# Recognizing a Charged Groove with a Small Greasy Center: A Minibinder against a Rho-Binding Antiterminator

A lone exposed valine gives this target site its character: a small greasy spot near the end of a helix, with an acid one helical turn before it and an arginine just after it. The target is the Rho-binding antiterminator from a Gemmatimonadota bacterium, shown here as what may be one domain of the protein. All structures and outcomes below are computed; none has been measured at the bench.

Target sequence: MPGSDMPGNDKTDEYQPIACSFHDRLEAAAVTRTECELVYRGSDGAQATEVLRIADVFSRDGAEYITNDAGEQIRLDRIISLDGVALPPD

The valine is V31, the acid E27 and the arginine R33. Nearby strands and loops add more charge, including D56, R60 and E64. The binder is a 93-residue helical minibinder.

Starting design: NPPPPLTPAQMRELERLFRELERELREIRRAAKDSKSKFIRRMVRYLIRAVGLFKRLIAAQGKGVRIAFENLLDFFRRIRRNMAELREALAAQ

The predicted pose of the binder on its target:
């Protein structure tokens, strides 16, 4: 997964896989059902901060998502940090 | 309030579910061995790590870690759902 996945094309909004260690953090947070602070980029491009409980972690059509208890879906590559731990660069 | 400790029966059930995941993971890895699909390769990597995490969470019970039985069951179900989606992707290749 090293730097070979850095294409220059940004026209398709193509899902970029996240580091496996960060995916593990999200899964562990989901299993424990504890509230966590998520910083992410919303669909409008703006940074958002939300205190939420992760209800589900799933894939669809080659992309990966979490949901909160309200059913809101957040694509994993839009996540900036979880409980202050930043998504590691690749 | 932390969840109650798992009962011996709950622990035996989780260990059985883990062995089931191990078996299914071996089958999936065999089926996906030569796939060039980025999605399939990423999903296999996820499943290896998710099954490993499931084992570690079970092993951590009684060492200061308290996770509700139903949460571990939900995690098992999520892993199985991802396995089913991967099998569909393999069948479509």
């Amino acid at each position: 997964m090293p730097g070979s996945d850095m294409p220059g094309n940004d026209k398709t909004d193509e899902y970029q896989p996240i580091a496996c260690s960060f995916h593990d953090r999200l899964e562990a947070a989901a299993v424990t059902r504890t509230e966590c602070e998520l910083v992410y980029r919303g669909s409008d491009g703006a940074q958002a901060t939300e205190v939420l409980r992760i209800a589900d972690v799933f894939s669809r059509d080659g992309a990966e998502y979490i949901t909160n208890d309200a059913g809101e879906q957040i694509r994993l590559d839009r996540i900036i940090s979880l409980d202050g731990v930043a998504l590691p660069p690749d | 309030n932390p969840p109650p400790p798992l009962t011996p029966a709950q622990m035996r059930e989780l260990e059985r579910l883990f062995r089931e995941l191990e078996r299914e993971l071996r089958e999936i890895r065999r089926a996906a061995k030569d796939s060039k699909s980025k999605f399939i390769r990423r999903m296999v990597r996820y499943l290896i790590r998710a099954v490993g995490l499931f084992k570690r969470l079970i092993a951590a019970q009684g060492k200061g870690v308290r996770i509700a039985f139903e949460n571990l069951l939900d995690f098992f179900r999520r892993i199985r759902r991802n396995m089913a989606e991967l099998r569909e992707a393999l069948a479509a290749q």

Its second and third helices cover the site, and I67, in the loop between them, rests on target V31. Binder L57 and F75 also meet V31, while R49, D74, R78 and R81 pair with charged target residues. Each step below tests one or two replacements on the running best, which at first is this starting design.

## 1. L57E and F75I

This step combines two replacements, L57E on helix 2 and F75I on helix 3. The pair underperforms the running best in silico, so the starting design stays. Before the change, L57 packs against target V31, and F75 covers both V31 and E27. Afterwards, neither new side chain has a reliably predicted position. A likely reason is that glutamate brings charge to a greasy contact, but the two effects cannot be separated here.

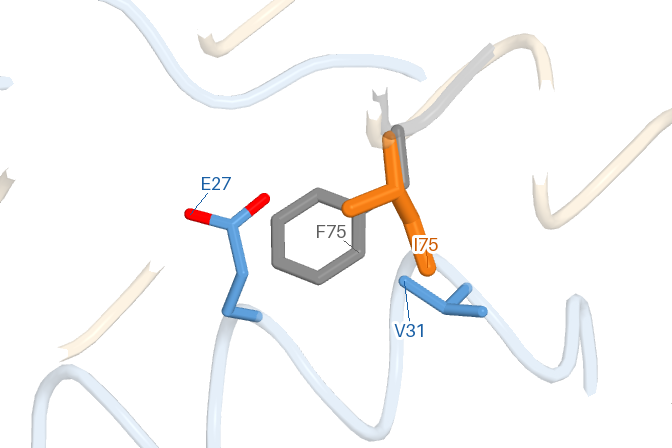
Close-up of F75I laid onto the earlier design's pose, with the old side chain in gray, the new one in orange and target residues E27 and V31 in blue. These views use one predicted model apiece and draw its polar contacts as dashes; the text goes by what most predictions agree on, which may be fewer bonds.

## 2. F75K

The replacement is F75K, alone on helix 3. In silico it underperforms the running best, which is kept. The original phenylalanine lies against target E27 and V31; the placement of the lysine is too uncertain to read. Lysine could in principle attract E27, yet it gives up the aromatic surface facing V31, and that loss probably outweighs any gain in charge pairing.

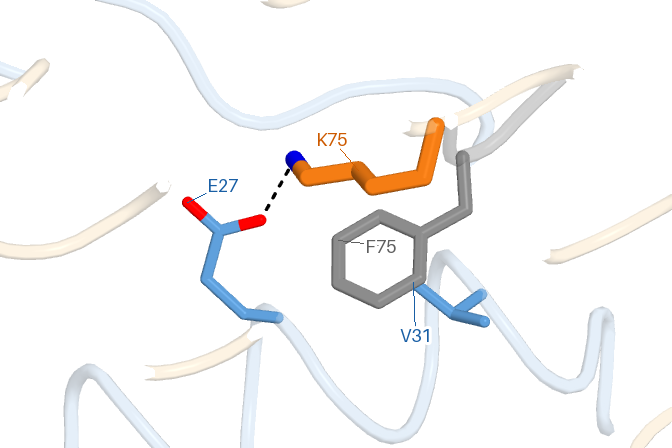
Close-up of F75K, with target residues E27 and V31.

## 3. L57P and D74Y

Here L57P on helix 2 is joined by D74Y on helix 3. Together they underperform in silico, and the running best is unchanged. L57 had packed on target V31, and D74 had formed a salt bridge with target R33. The model gives no dependable position for either newcomer. Proline fits poorly inside a helix and tyrosine cannot replace the lost negative charge, so either change, or both, may be responsible.

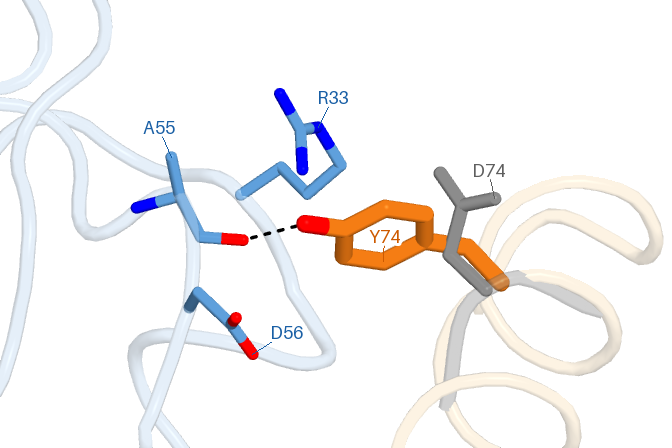
Close-up of D74Y, with target residues R33, A55 and D56.

## 4. R78F

R78F exchanges a charged side chain on helix 3 for an aromatic one. The variant underperforms the running best in silico and is set aside. R78 forms a salt bridge with target E27 and packs on D56, although it also sits near the like-charged R33. No trustworthy contacts can be assigned to F78. The inference is that a neutral ring leaves the acids here without a positive partner.

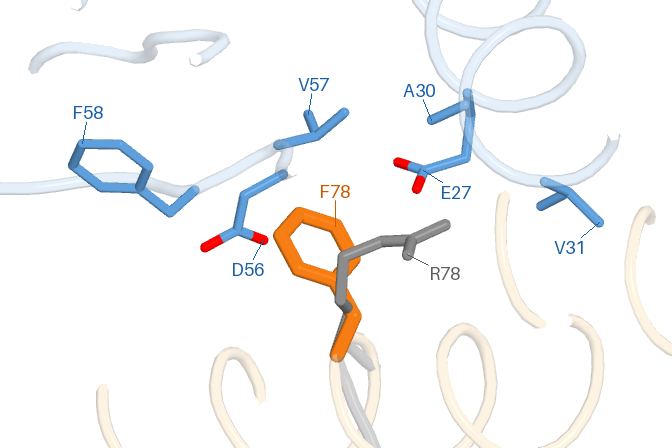
Close-up of R78F laid onto the earlier design's pose, with target residues E27, A30, V31, D56, V57 and F58.

## 5. L72F

L72F enlarges a greasy side chain on helix 3. This replacement outperforms the running best in silico and is carried forward. The contacts do not explain why: L72 only grazes target V31, and F72 makes no lasting contact with the target at all. The benefit may arise within the binder, but nothing in the interface shows that.

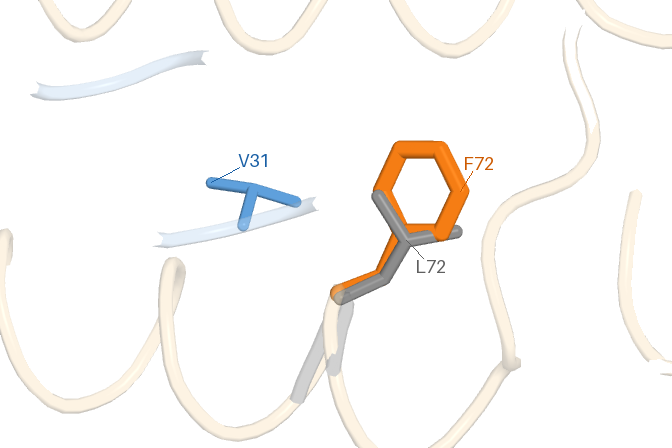
Close-up of L72F, with target residue V31.

## 6. F75L

F75L, on helix 3, keeps the side chain greasy but removes its ring. It underperforms in silico, leaving the L72F design as the running best. Leucine is predicted to touch the same two target residues as phenylalanine, E27 and V31, so the list of contacts alone does not account for the drop. Phenylalanine's broader aromatic face may simply cover this patch better.

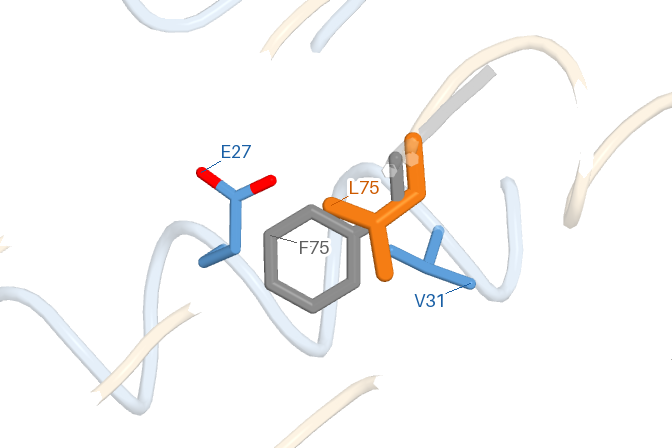
Close-up of F75L, with target residues E27 and V31.

## 7. E85D

E85D shortens an acid on helix 3 while preserving its charge. The result matches the running best in silico, and the replacement is not adopted. E85 makes only a marginal approach to target S59, and D85 has no persistent contact. With so little interaction at stake in this version of the design, a near-neutral result is unsurprising.

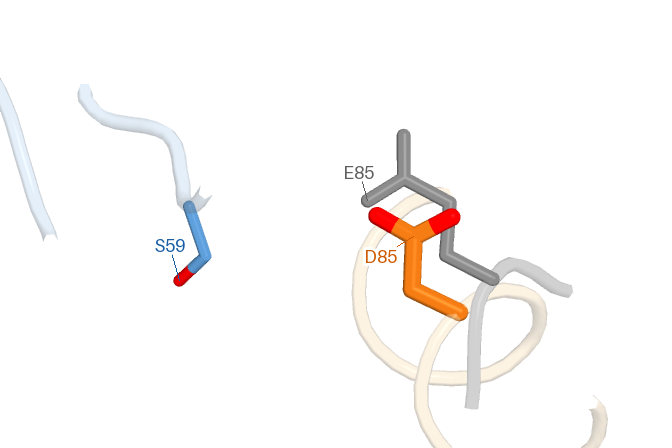
Close-up of E85D, with target residue S59.

## 8. F39H and N71Q

This step pairs F39H on helix 2 with N71Q on helix 3. The double variant underperforms the running best in silico and goes no further. F39 packs on target G62, whereas H39 merely skims S59, D61 and G62. N71 hydrogen-bonds to the backbone of V31; Q71 keeps that bond and adds one to the backbone of T32. The weaker packing at position 39 is a plausible cause, though the pair does not isolate it.

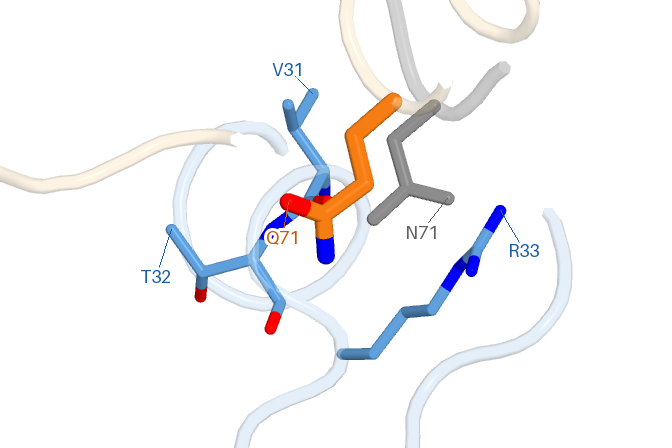
Close-up of N71Q, with target residues V31, T32 and R33.

## 9. R49I

R49I puts a greasy side chain in place of a charged one on helix 2. In silico the variant performs on a par with the running best, which remains in place. R49 packs on target C20 and forms a salt bridge with D24; I49 packs on both residues but cannot pair with the acid. Nearby, binder R42 trades a hydrogen bond to the backbone of G62 for one to the backbone of I18. Greasy packing may offset the lost charge pairing.

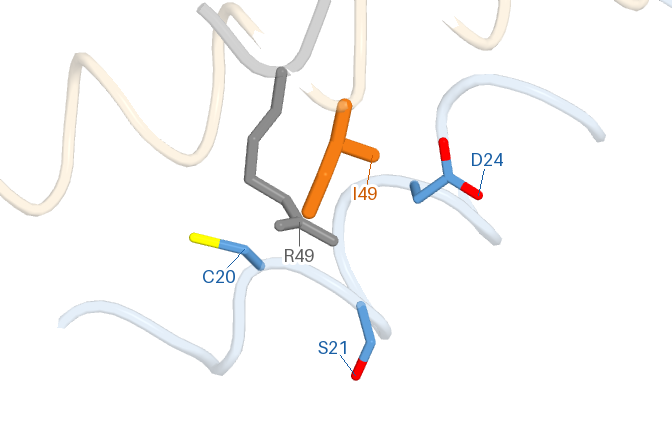
Close-up of R49I, with target residues C20, S21 and D24.

## 10. R78Y

R78Y returns to the helix 3 arginine, this time with a ring that carries a hydroxyl group. It far underperforms the running best in silico and is rejected. In the running best, R78 forms a salt bridge with target E27 and packs on V57. Y78 cannot be placed reliably. As with phenylalanine at this position, the missing positive charge is the likeliest problem; a polar hydroxyl does not replace it.

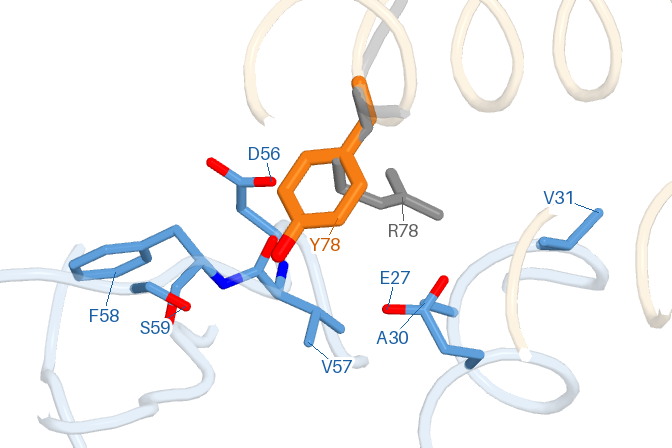
Close-up of R78Y laid onto the earlier design's pose, with target residues E27, A30, V31, D56, V57, F58 and S59.

## 11. I67M

I67M changes the greasy residue in the loop between helices 2 and 3. The variant far underperforms in silico, so the running best stands. I67 packs on target V31 and T32, while the methionine's position is unresolved. Both side chains are greasy, so polarity is not the issue. Methionine's longer, more flexible chain may suit this small spot less well than compact isoleucine.

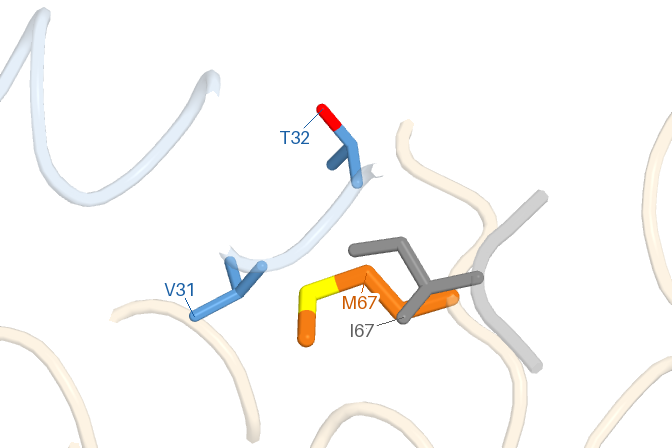
Close-up of I67M, with target residues V31 and T32.

## 12. M43D and Y46H

Two helix 2 replacements arrive together, M43D and Y46H. The pair far outperforms the running best in silico and becomes the new one. Position 43 only brushes target S59 before and after. Y46 packs on target H23 and hydrogen-bonds to E27; H46 keeps the packing but bonds to E64 instead. R42 also shifts, gaining a hydrogen bond to S59 and packing on E64 while leaving P17. The more polar pair may suit this polar edge better, but the credit cannot be divided.

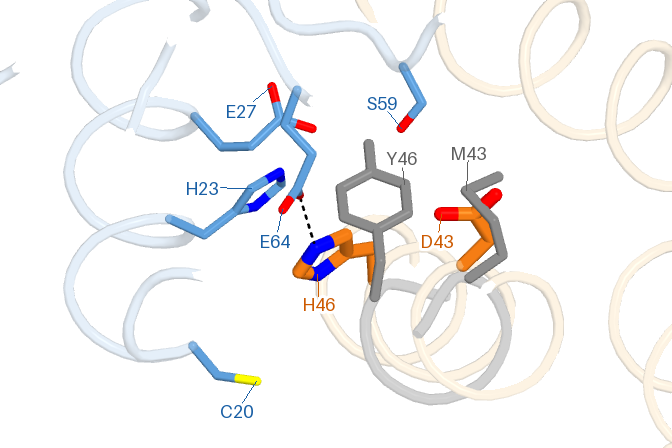
Close-up of Y46H and M43D, with target residues C20, H23, E27, S59 and E64.

## 13. R49K and R78E

R49K on helix 2 is combined with R78E on helix 3. This pair far underperforms the running best in silico and is discarded. The binder adopts a different pose: K49 now pairs with target D56 and hydrogen-bonds to the backbone of V57, while E78 pairs with R33. Previously R78 bridged E27 and D56, and R49 bridged D24. Reversing the charge at position 78 probably repels those two acids, though the joint change leaves this unproven.

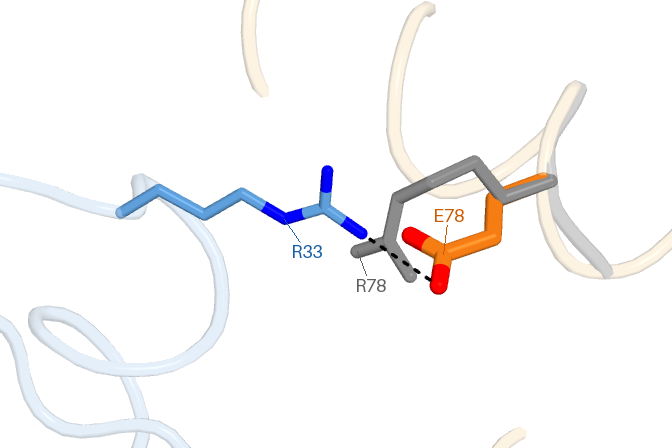
Close-up of R78E, with the old binder laid onto the new pose and target residue R33.

## 14. F75M and R81E

F75M and R81E both fall on helix 3. Together they far underperform in silico, and the running best is retained. F75 packs on target V31, and R81 forms a salt bridge with D56. Neither replacement has a position that can be trusted. Glutamate at 81 would set like charge against D56, a probable penalty, but the share due to methionine is unknown.

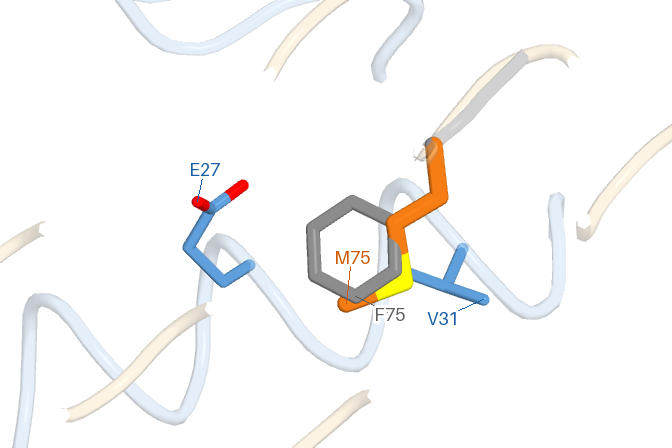
Close-up of F75M laid onto the earlier design's pose, with target residues E27 and V31.

## 15. R45E and R78Y

R45E on helix 2 accompanies a second trial of R78Y on helix 3. The combination underperforms the running best in silico and is not kept. This time Y78 is placed: it hydrogen-bonds to target E27 and packs on E27 and V57, but the salt bridges from R78 to E27 and D56 are gone. E45 packs on C20, which R45 had hardly met. Losing the positive charge at 78 again offers a consistent explanation, with any effect of R45E unresolved.

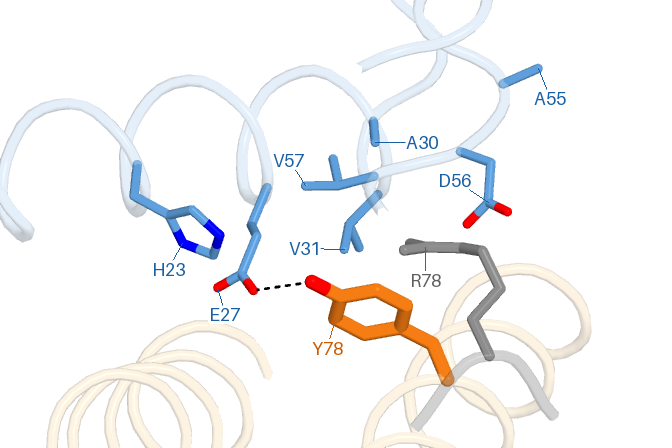
Close-up of R78Y, with target residues H23, E27, A30, V31, A55, D56 and V57.

## 16. F39A

F39A cuts a helix 2 aromatic side chain back to a methyl group. Alone, it underperforms the running best in silico, and F39 stays. The phenylalanine packs on target G62; alanine makes no stable contact there, and R42 loses its hydrogen bond to S59. Alanine is probably too small to cover the glycine.

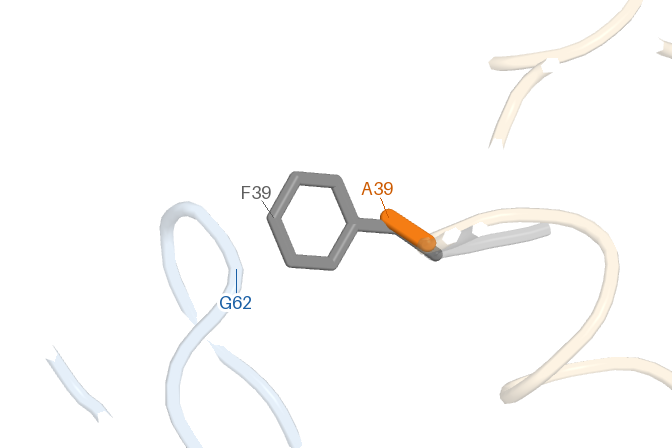
Close-up of F39A, with target residue G62.

## 17. L53F

L53F introduces an aromatic ring on helix 2. It outperforms the running best in silico and replaces it. L53 packs on target E27 and A28; F53 keeps both and reaches D24. Elsewhere, K38 and R42 gain salt bridges with E14, and F39 packs on D61, while R42 gives up its contacts with S59 and E64 and its bond to the G62 backbone. The larger greasy surface is a reasonable explanation, although the surrounding shifts may contribute.

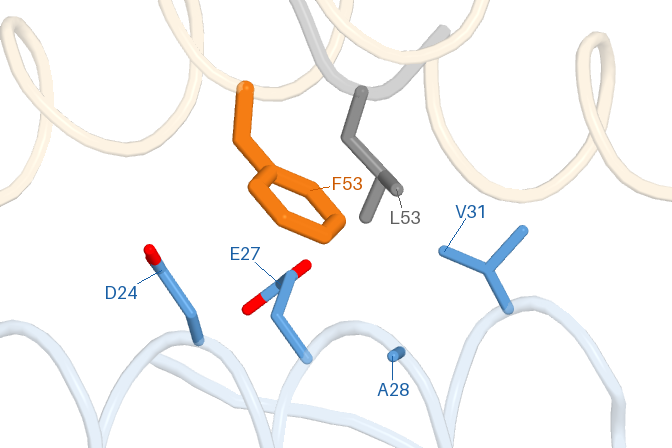
Close-up of L53F, with target residues D24, E27, A28 and V31.

## The best design

The overall best is the design from step 17, which carries L72F, M43D, Y46H and L53F. It far outperforms the starting design in silico.

Final design: NPPPPLTPAQMRELERLFRELERELREIRRAAKDSKSKFIRRDVRHLIRAVGFFKRLIAAQGKGVRIAFENFLDFFRRIRRNMAELREALAAQ

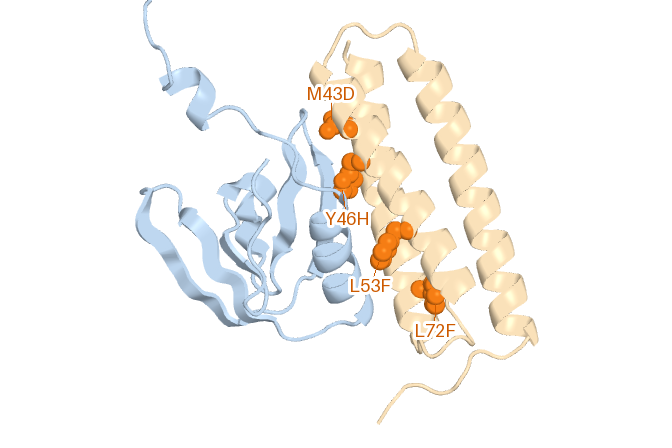
The whole final complex, with the target in pale blue, the binder in pale orange and the side chains that differ from the start as orange spheres.

## What this target wants from a binder

The predictions favor a compact greasy center ringed by matched charges. Around target V31, they favor phenylalanine at binder position 75: leucine and lysine each fall short alone, and isoleucine and methionine do so in pairs. Isoleucine is preferred to methionine at 67. L57 also packs on V31, but its replacements were tested only in company, so its own importance remains uncertain.

Beside this center, the target's acids call for positive charge. Arginine at 78 faces E27 and D56, and every replacement tried there fares worse, alone or in a pair. R81 also pairs with D56, and D74 answers R33, though neither was tested alone. Position 49 is more tolerant: isoleucine roughly matches arginine in the one background where it was tried.

Along helix 2, the predictions favor aromatic packing from F39 near G62 and from F53 over D24, E27 and A28. They also favor D43 and H46 as a pair. In the final model, D43 hydrogen-bonds to S59 and to the backbone of D61 and G62, while H46 hydrogen-bonds to H23 and E64. The gain from L72F is a reminder that a useful replacement need not touch the target.

The main things to avoid are removing the positive charge at 78, trimming the aromatic residues at 39 and 75, and assuming that a greasy side chain will serve wherever another one did. Whether the final design really binds remains unknown.